User: The target is the SgrAlc control protein from Pseudomonadota, or possibly one domain of it.

Target sequence: MGPTSNFGPVIRSLRQRQRWSQERLAELANLNRTYVGEIERGDVVPSLLTAHKLAVALQTPLSVLIARCEHRATACGSGKPAGN

Starting antibody Fv, heavy and light chains: VH: QVQLVQSGAEVKKPGSSVKVSCKASGGTLSRHVVGWVRQAPGQGLEWVGSVTPIFDTINYARKFQGRVTITADKSSNIAYMELTSLRFEDTAVYYCARDSGYDDPYDISDDQFGMGVWGQGTTVTVSS VL: QSALTQPPSASGSPGQSVTISCTGTYNNIGGYDYISWYQQHAGKVPKLMIFEVNERPSGVPDRFSGSKSGNTASLTVSGLQAEDEADYYCSSIDDDEQIDVFGGGTKLTVL

Modelled complex:
């Protein structure tokens, strides 16, 4: 799976770490809540501008978000179970 | 290495209040979820609430809603939990904990999102 | 208090494997990956053993592993050793209420 297919799960994980609802993240990113839900589920691929808004809201550099998407296995290491 | 040091043990009467402090050293609290967990004698772990100082995101377990106030002082690197209207069943060890994330937002090495840093615990005893 | 169900006890002999379950709902286990496991020896502070379902912090031996299937998360301790005798707690976040929850804990006895 490519980096764009991992973006939703990365955003969801960072949001959940903050104990935020999707509505709260949408407010902080100046996005519609339904759109945040679609992004997290992978139903849409966000623009670079939208990805940056999410990065700012999460106070996580966009480069870090992209790095996590590209290196999905970084959190899993060499011992990551198959499937996800 | 980040460490959390909590204030000392307290003995309180029913109906009074207690405020426990949690100071970080070797790291900070600002960008991290700081949680409060208690454990009554012989019992399991019980979530009290949390704060993420940079976002001022505060969450309380429903059981404590209305009796607990959690705060953080970003400049002093200290978090606080105050529990009011104390009851005998509030007798417990109160832990603060911080997630394992790194202070530098650009450092993603070994990023860990669980509560990996724990204070030593503060014993609060409620007795007449 | 806890929406997560763990068995109150588990046991195994040295060198064997033991699996501890943690059952919840879609909103705190099945649909989400913010699931952690903590070890607590008597009189000690809790220690994070597993985060994000199956990730190990640095310094945690690889004989500790996590998984989930449906609404049940599992901690497996393989190559059981005497020092593994402790209480084990699962934890997650309820995505609807944005609050943390702990399981009731499992006392692991090494026979």
């Amino acid at each position: 799976m490519g980096p764009t297919s991992n973006f939703g799960p990365v955003i969801r994980s960072l949001r959940q770490r903050q104990r935020w609802s999707q509505e709260r993240l949408a407010e902080l990113a100046n996005l519609n809540r339904t759109y945040v839900g679609e992004i997290e589920r992978g139903d849409v691929v966000p623009s670079l501008l939208t990805a940056h808004k999410l990065a700012v809201a999460l106070q996580t550099p966009l480069s870090v978000l992209i790095a996590r998407c590209e290196h999905r296995a970084t959190a899993c290491g060499s011992g990551k179970p198959a499937g996800n | 290495q980040v460490q959390l040091v909590q204030s000392g043990a307290e003995v309180k009467k029913p109906g009074s209040s207690v405020k426990v402090s949690c100071k970080a050293s070797g790291g900070t609290l600002s960008r991290h979820v700081v949680g409060w967990v208690r454990q009554a004698p012989g019992q399991g772990l019980e979530w009290v609430g949390s704060v993420t100082p940079i976002f001022d995101t505060i969450n309380y377990a429903r059981k404590f809603q209305g009796r607990v106030t959690i705060t953080a002082d970003k400049s002093s690197n200290i978090a606080y939990m105050e529990l009011t209207s104390l009851r005998f069943e509030d007798t417990a060890v109160y832990y603060c904990a911080r997630d394992s994330g790194y202070d530098d937002p650009y450092d993603i090495s070994d990023d860990q999102f669980g509560m990996g840093v724990w204070g030593q615990g503060t014993t609060v005893t409620v007795s007449s | 208090q806890s929406a997560l169900t763990q068995p109150p006890s588990a046991s195994g002999s040295p060198g064997q494997s033991v699996t501890i379950s943690c059952t919840g709902t879609y909103n705190n286990i099945g649909g989400y990956d913010y699931i952690s496991w903590y070890q607590q020896h008597a009189g000690k502070v809790p220690k994070l053993m597993i985060f994000e379902v199956n990730e190990r912090p640095s310094g945690v031996p690889d004989r500790f592993s996590g998984s989930k299937s449906g609404n049940t998360a599992s901690l497996t301790v393989s190559g059981l050793q005497a020092e593994d005798e402790a209480d084990y707690y699962c934890s997650s976040i309820d995505d609807d209420e944005q609050i943390d929850v702990f399981g009731g804990g499992t006392k692991l006895t090494v026979l």

Where is the site?

Reply: It covers a helical stretch from R12 to Q18, the loop from R19 to S21, and a region from A57 to H71, mixing arginines with hydrophobic patches. Numbering is sequential along each chain. Binder residues are labelled heavy or light, and unlabelled residues are the target's. All structures and outcomes here are a structural model's predictions, plausible but unverified.

User: The first round is heavy D99N + light D95I. The aspartates form salt bridges with R17 and R15, respectively. Is the variant predicted to be a stronger binder than the start, or a weaker one?

Reply: Neither; predicted binding is equivalent, so the start remains the running best. The pose shifts, heavy N99 has no lasting contact, and light I95 grazes Q16. Both bridges appear dispensable here.

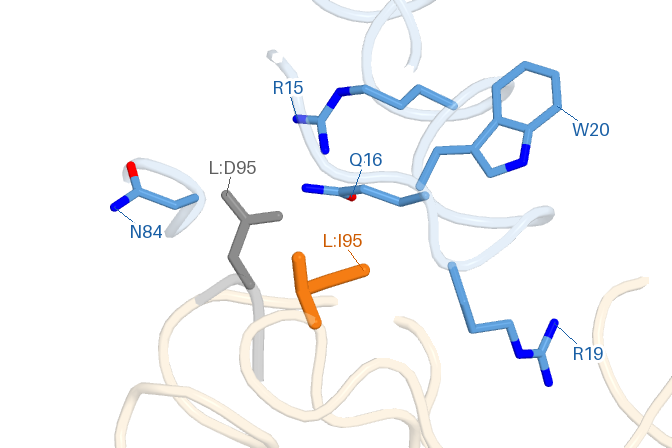
Light D95I near R15, Q16, R19 and W20, with the old side chain gray, the new one orange and target residues blue. The close-ups each come from a single predicted structure, whose polar contacts are dashed; the discussion ignores those that don't recur across predictions.

User: Suppose someone swaps in heavy Q112Y, where the glutamine has no stable target contact. Would that be an upgrade?

Reply: No, more of a wash in the prediction, and it is not kept. The tyrosine finds no partner either, which probably explains the lack of effect.

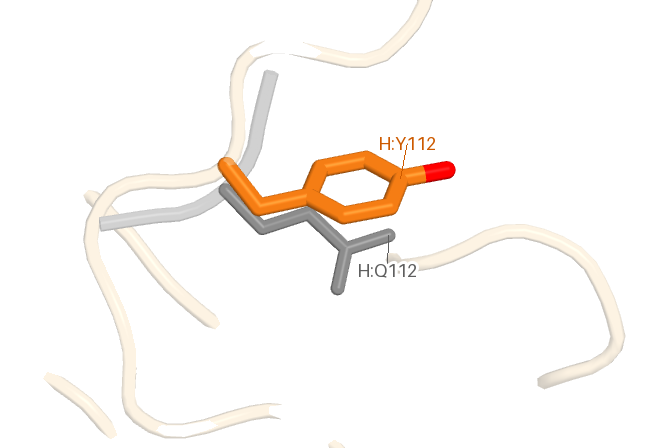
Heavy Q112Y, with no target residue close enough to draw.

User: Heavy G101 grazes R17, and light Q98 lies against R19, W20 and S21. Say what heavy G101Q + light Q98Y does to the interaction.

Reply: It tightens the predicted interaction and becomes the running best. Heavy Q101 makes no lasting contact, while light Y98 covers the same loop as before. Elsewhere, heavy Y106 reaches V64 and light D33 gains a backbone hydrogen bond with Q16, though light Y32 leaves R12. An aromatic ring may cover the loop better, but the edits' contributions cannot be separated.

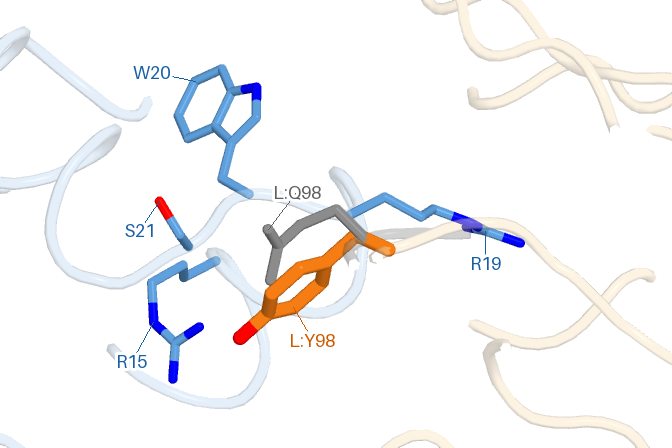
Light Q98Y beside R19, W20 and S21.

User: Light Y32 rests against Q16. Does light Y32W weaken or strengthen the grip?

Reply: It strengthens the modelled grip and is carried forward. The tryptophan still rests against Q16, and backbone hydrogen bonds appear between light G31 and R12 and between heavy R31 and R17. The broader ring may seat its loop better along the helix.

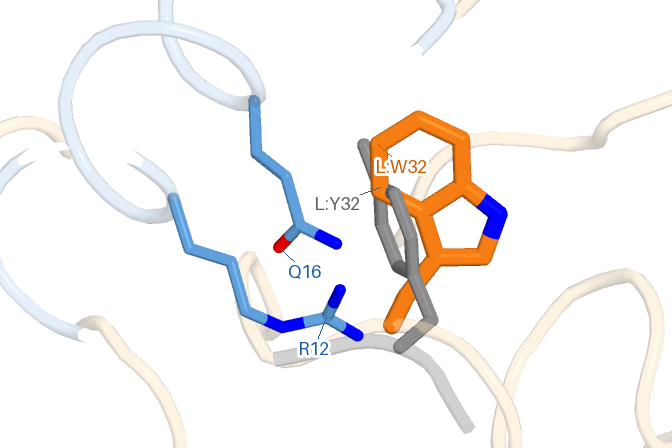
Light Y32W beside R12 and Q16.

User: Heavy M115 only brushes R19. Is heavy M115K worse at binding than the running best?

Reply: Yes, it is predicted to be far worse, and is dropped. The lysine has no stable target contact. Hydrogen bonds from heavy T57 to W20 and light Y34 to R19 disappear, as does heavy I108's contact with H71. A positive charge is probably unwelcome in a hydrophobic position near R19.

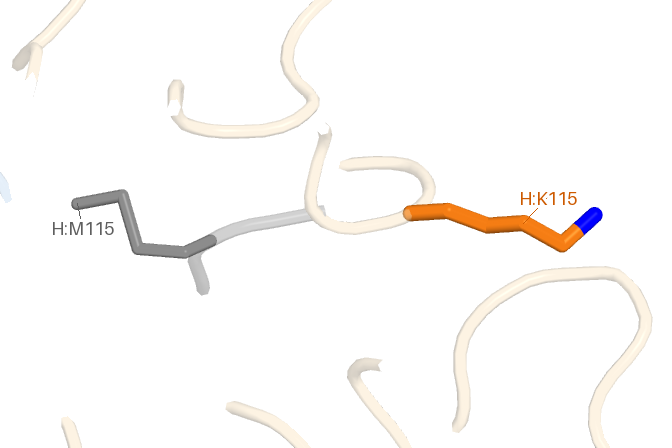
Heavy M115K, with the old binder laid onto the new pose and no target residue close enough to draw.

User: Does heavy M115I, replacing that same methionine near R19, outperform the running best?

Reply: No, they perform alike in the prediction, so the methionine stays. Isoleucine also brushes R19. The pose shifts, with light G31 gaining a backbone hydrogen bond to Q16 while heavy R31 loses R17 and heavy T52 loses Q18. The position seems to accept another uncharged, hydrophobic side chain.

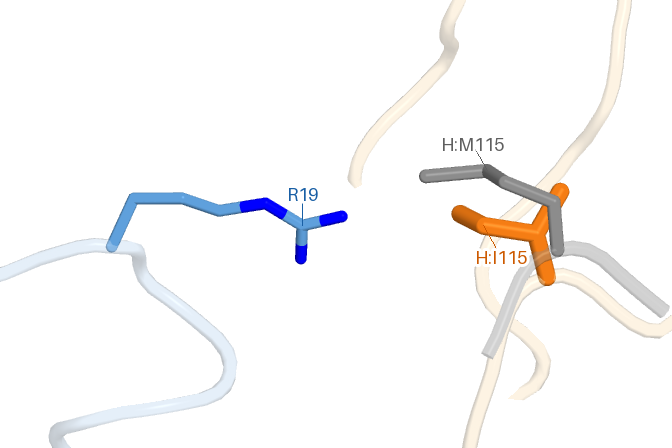
Heavy M115I near R19.

User: Next is heavy Q112Y + heavy F113Q + heavy M115I. The glutamine has no lasting contact, the phenylalanine lies against L14 and R17, and the methionine brushes R19. Stronger binder or weaker?

Reply: A stronger binder, as predicted, and the new running best. In a shifted pose, heavy Y112 lies against R17, heavy Q113 has no stable contact, and heavy I115 still brushes R19. Heavy D110 gains a salt bridge with R17, heavy D107 a backbone hydrogen bond with R68, and heavy I108 contact with V64.

The tyrosine and isoleucine edits each do little alone. Removing the phenylalanine may let the tyrosine take over at R17 and rearrange the heavy CDR3 loop, though that edit is not isolated.

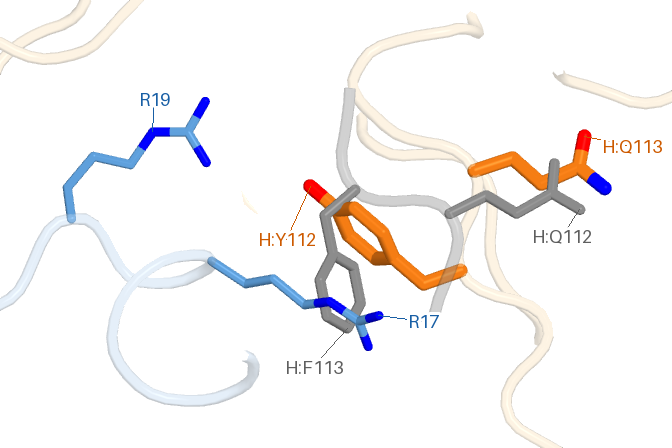
Heavy F113Q + heavy Q112Y near R17 and R19, with the old binder laid onto the new pose.

User: Heavy T57 grazes W20, light Y26 has no stable contact, and light D100 forms a salt bridge with R19. Would heavy T57N + light Y26W + light D100S be an upgrade?

Reply: No, a large predicted downgrade, so it is discarded. Heavy N57 hydrogen-bonds to Q18, light W26 finds no partner, and light S100 holds R19 by just a hydrogen bond. The pose shifts and the heavy D110 bridge to R17 breaks. The new bonds probably cannot replace the lost charge pairing.

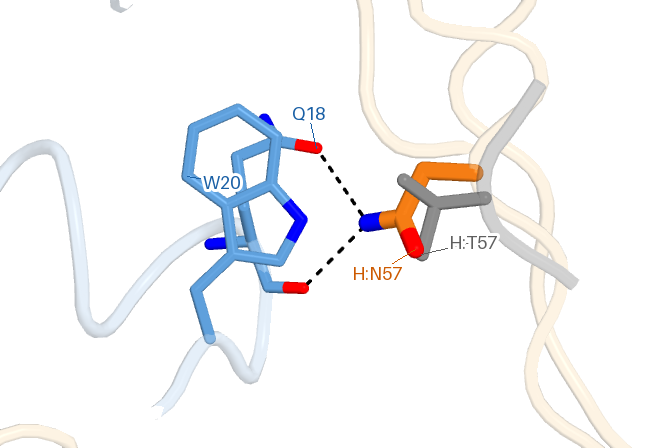
Heavy T57N beside Q18 and W20.

User: Heavy Y106 lies against P61, heavy I108 against V64 and A67, and light G30 has no lasting contact. What does heavy Y106L + heavy I108L + light G30T do?

Reply: It greatly loosens the predicted interaction and is dropped. Heavy L106 only grazes V64, heavy L108 moves toward A67, R68 and H71, and light T30 finds no partner. Heavy D110 loses its R17 bridge and its packing with R68. Shape may matter on this patch as much as hydrophobicity.

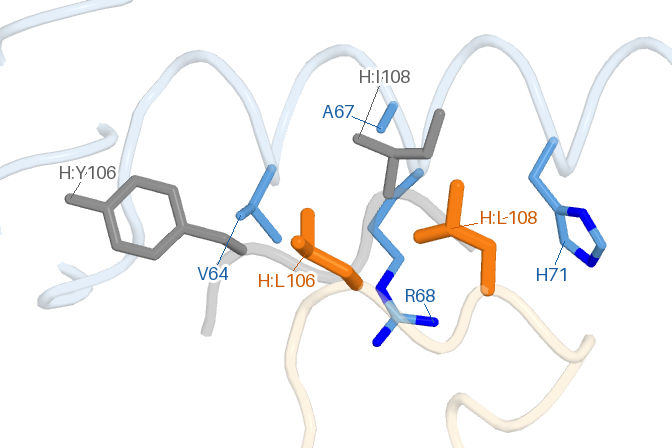
Heavy I108L + heavy Y106L near V64, A67, R68 and H71, with the old binder laid onto the new pose.

User: Heavy Y112 rests against R17, while light Y26 and light G30 have no stable contacts. Does heavy Y112P + light Y26W + light G30Y weaken or strengthen the grip?

Reply: It weakens the modelled grip sharply and is not kept. None of the new residues engages the target, and the heavy D107 bond to R68 and heavy D110 bridge to R17 vanish. Proline offers no aromatic face to the arginine and may distort the loop, although the light edits could contribute.

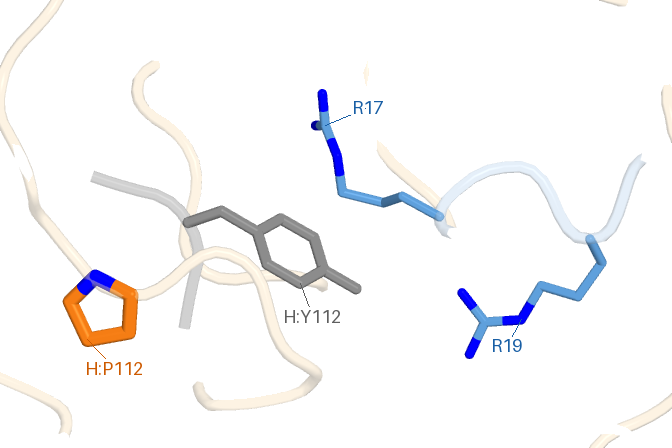
Heavy Y112P near R17 and R19.

User: Heavy Y112 lies against R17, and light E52 forms a salt bridge with it. Is heavy Y112D + light E52W worse at binding?

Reply: Yes, far worse by prediction, so the running best stands. Heavy D112 grazes R68, and light W52 settles against S13 and Q16. In the shifted pose, heavy D99 replaces heavy D110 in bridging to R17. That apparently cannot make up for stripping R17 of both the ring and the glutamate.

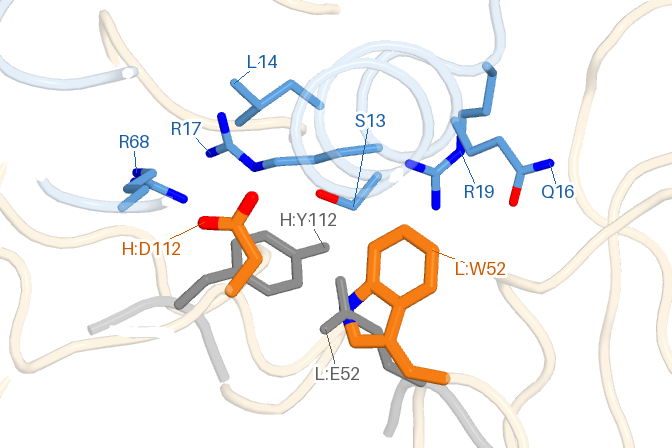
Light E52W + heavy Y112D near S13, Q16, R17 and R68.

User: Heavy V33 skims R17, Q18 and R19, and light Y26 has no lasting contact. Light D33 has a salt bridge with R12 and a backbone hydrogen bond with Q16. Does heavy V33T + light Y26M + light D33V outperform the running best?

Reply: No, it is predicted to underperform badly and is discarded. Heavy T33 and light M26 behave like their predecessors, but light V33 merely grazes Q16. The pose shifts, light G31 loses R12, and light Y34 loses its packing with Q16. Removing the charge that anchors R12 is the likeliest cause.

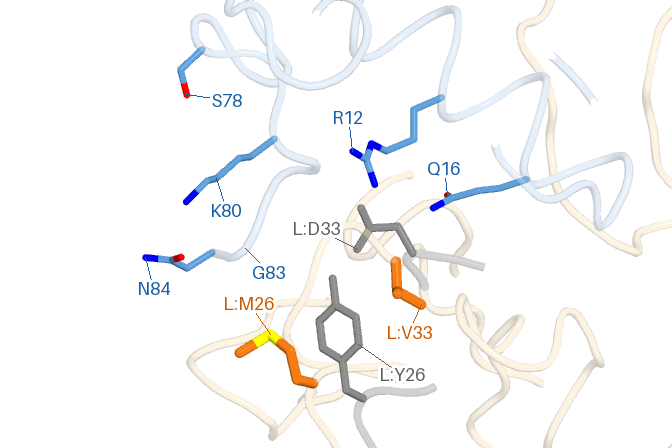
Light D33V + light Y26M, with R12, Q16 and residues of the target's C-terminal tail.

User: Heavy S109 brushes R68, light I93 rests against R19, and light Y98 covers R19, W20 and S21. Is heavy S109Q + light I93W + light Y98S a stronger binder or a weaker one?

Reply: A weaker one in the prediction, and it is dropped. Heavy Q109 hydrogen-bonds with R68 and H71, and light W93 keeps contact with R19, but light S98 loses the loop. Light G31 and light Y34 lose backbone bonds with Q16. Serine is probably too small to replace the ring.

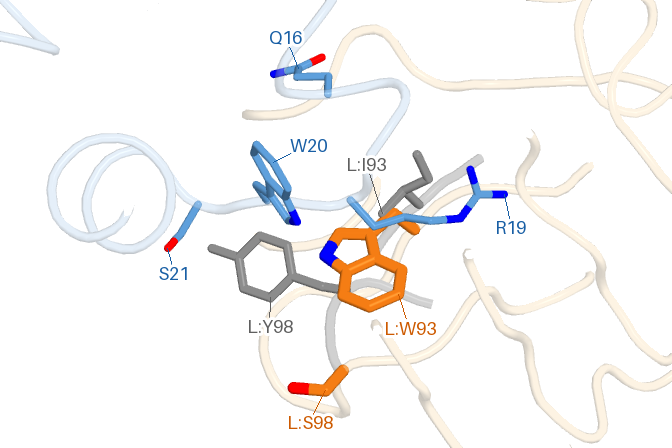
Light Y98S + light I93W near Q16, R19, W20 and S21.

User: Heavy I108 sits against V64 and A67, light W32 against Q16 and now R19, and light Y98 along the R19 loop. Would heavy I108Y + light W32Y + light Y98G be an upgrade?

Reply: No, a steep predicted downgrade, and it is not kept. Heavy Y108 keeps the same partners, but light Y32 retains only Q16 and light G98 just grazes R19. The pose shifts and the heavy D110 bridge to R17 breaks. Reduced cover around R19 is a plausible cause.

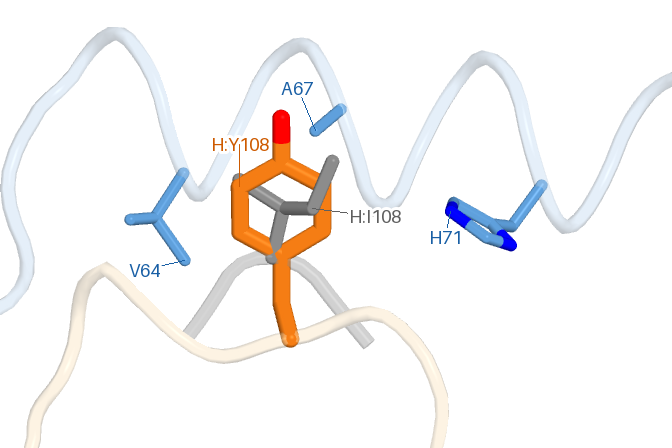
Heavy I108Y beside V64, A67 and H71.

User: With heavy Y112 against R17 and light W32 against Q16 and R19, what does heavy Y112I + light W32Y do?

Reply: It loosens the modelled interaction greatly and is discarded. Heavy I112 has no stable contact and light Y32 loses R19. The pose shifts, and heavy D107 and heavy D110 lose their holds on R68 and R17. Both edits may cost something, since each removes an aromatic contact with an arginine.

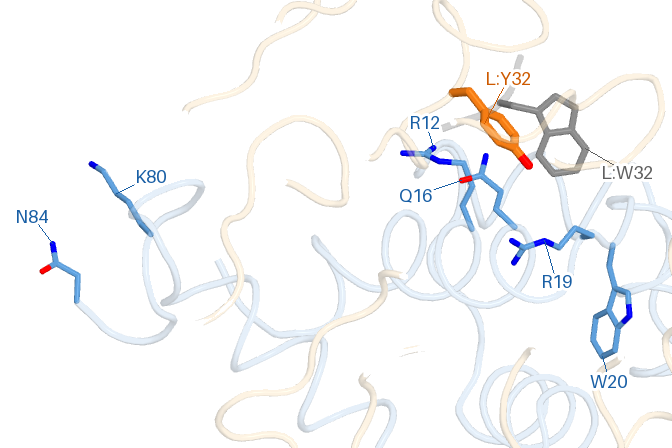
Light W32Y near R12, Q16, R19 and W20.

User: Light I93 rests against R19. Does light I93T weaken or strengthen the grip?

Reply: It weakens the predicted grip considerably, so isoleucine stays. Threonine only skims R19, and across the interface heavy D107 loses R68 and heavy D110 its R17 bridge. A smaller, polar side chain likely supports the arginine's long stem poorly.

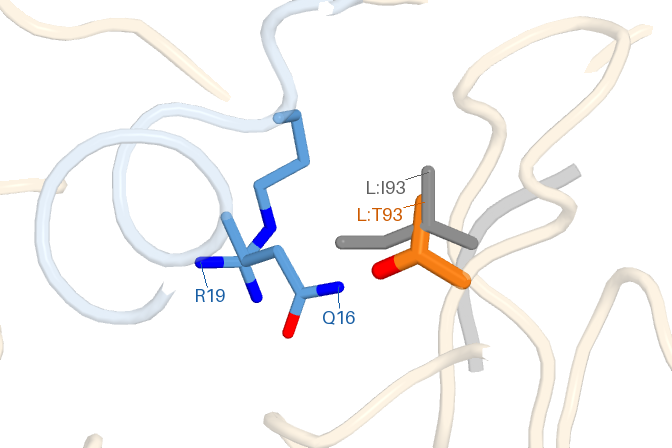
Light I93T near Q16 and R19.

User: Heavy S109 brushes R68. Light Y34 lies against Q16, R17 and R19, hydrogen-bonding with Q16 and R19, and light D100 forms a salt bridge with R19. Is heavy S109I + light Y34W + light D100E worse at binding?

Reply: Yes, it is predicted to be far worse, and is dropped. The model cannot place this variant reliably, so no contacts explain the result. Larger side chains might crowd R19, but that is a guess.

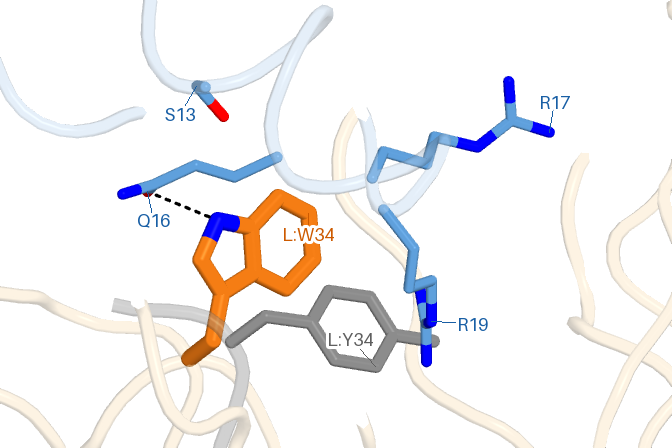
Light Y34W near S13, Q16, R17 and R19.

User: Heavy D110 forms salt bridges with R17 and R68, and light Y98 covers R19, W20 and S21. Does heavy D110K + light Y98N outperform the running best?

Reply: No, it underperforms by a wide predicted margin and is not kept. The pose shifts, heavy K110 has only a backbone hydrogen bond with R68, light N98 skims the loop, and light W32 loses R19. Charge reversal between arginines and loss of the ring probably both hurt.

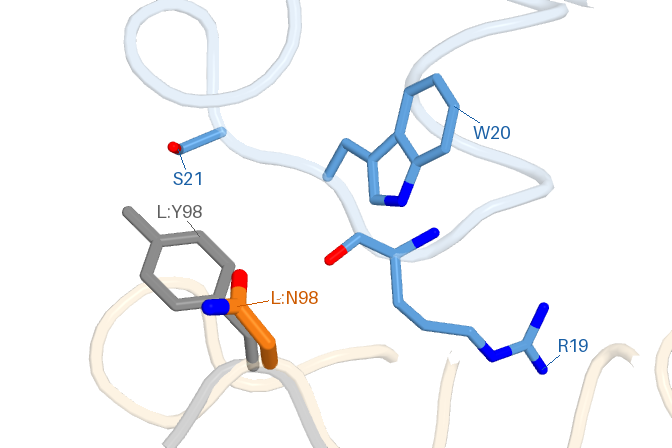
Light Y98N near R19, W20 and S21.

User: Which design is best overall?

Reply: The one from round seven, carrying heavy G101Q + heavy Q112Y + heavy F113Q + heavy M115I + light Y32W + light Q98Y. It is predicted to bind far better than the start, with a confidently modelled interface.

Final sequence: VH: QVQLVQSGAEVKKPGSSVKVSCKASGGTLSRHVVGWVRQAPGQGLEWVGSVTPIFDTINYARKFQGRVTITADKSSNIAYMELTSLRFEDTAVYYCARDSQYDDPYDISDDYQGIGVWGQGTTVTVSS VL: QSALTQPPSASGSPGQSVTISCTGTYNNIGGWDYISWYQQHAGKVPKLMIFEVNERPSGVPDRFSGSKSGNTASLTVSGLQAEDEADYYCSSIDDDEYIDVFGGGTKLTVL

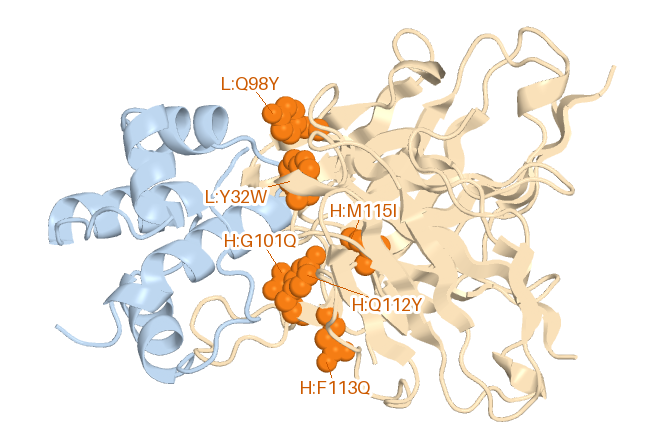
The final complex, with the target pale blue, the binder pale orange and side chains that differ from the start as orange spheres.

User: What does this target want from a binder?

Reply: The predictions favor meeting its arginines with both acids and hydrophobic surfaces. R17 takes the ring of heavy Y112 and the charges of light E52 and heavy D110, which also pairs with R68. R19 takes light D100, hydrophobic light I93, and aromatic light W32, light Y34 and light Y98. Light D33 pairs with R12, while the backbone of its loop holds Q16.

Hydrophobic contacts complete the interface: heavy F55 against W20 and L58, heavy Y106 against P61, and heavy I108 against V64 and A67.

The predictions disfavor lysine at heavy 115 and threonine at light 93, each tested alone. Evidence from combined edits also argues against removing those acids or shrinking the rings at heavy 112, light 32 and light 98. Extra hydrogen bonds elsewhere do not appear to compensate for those losses.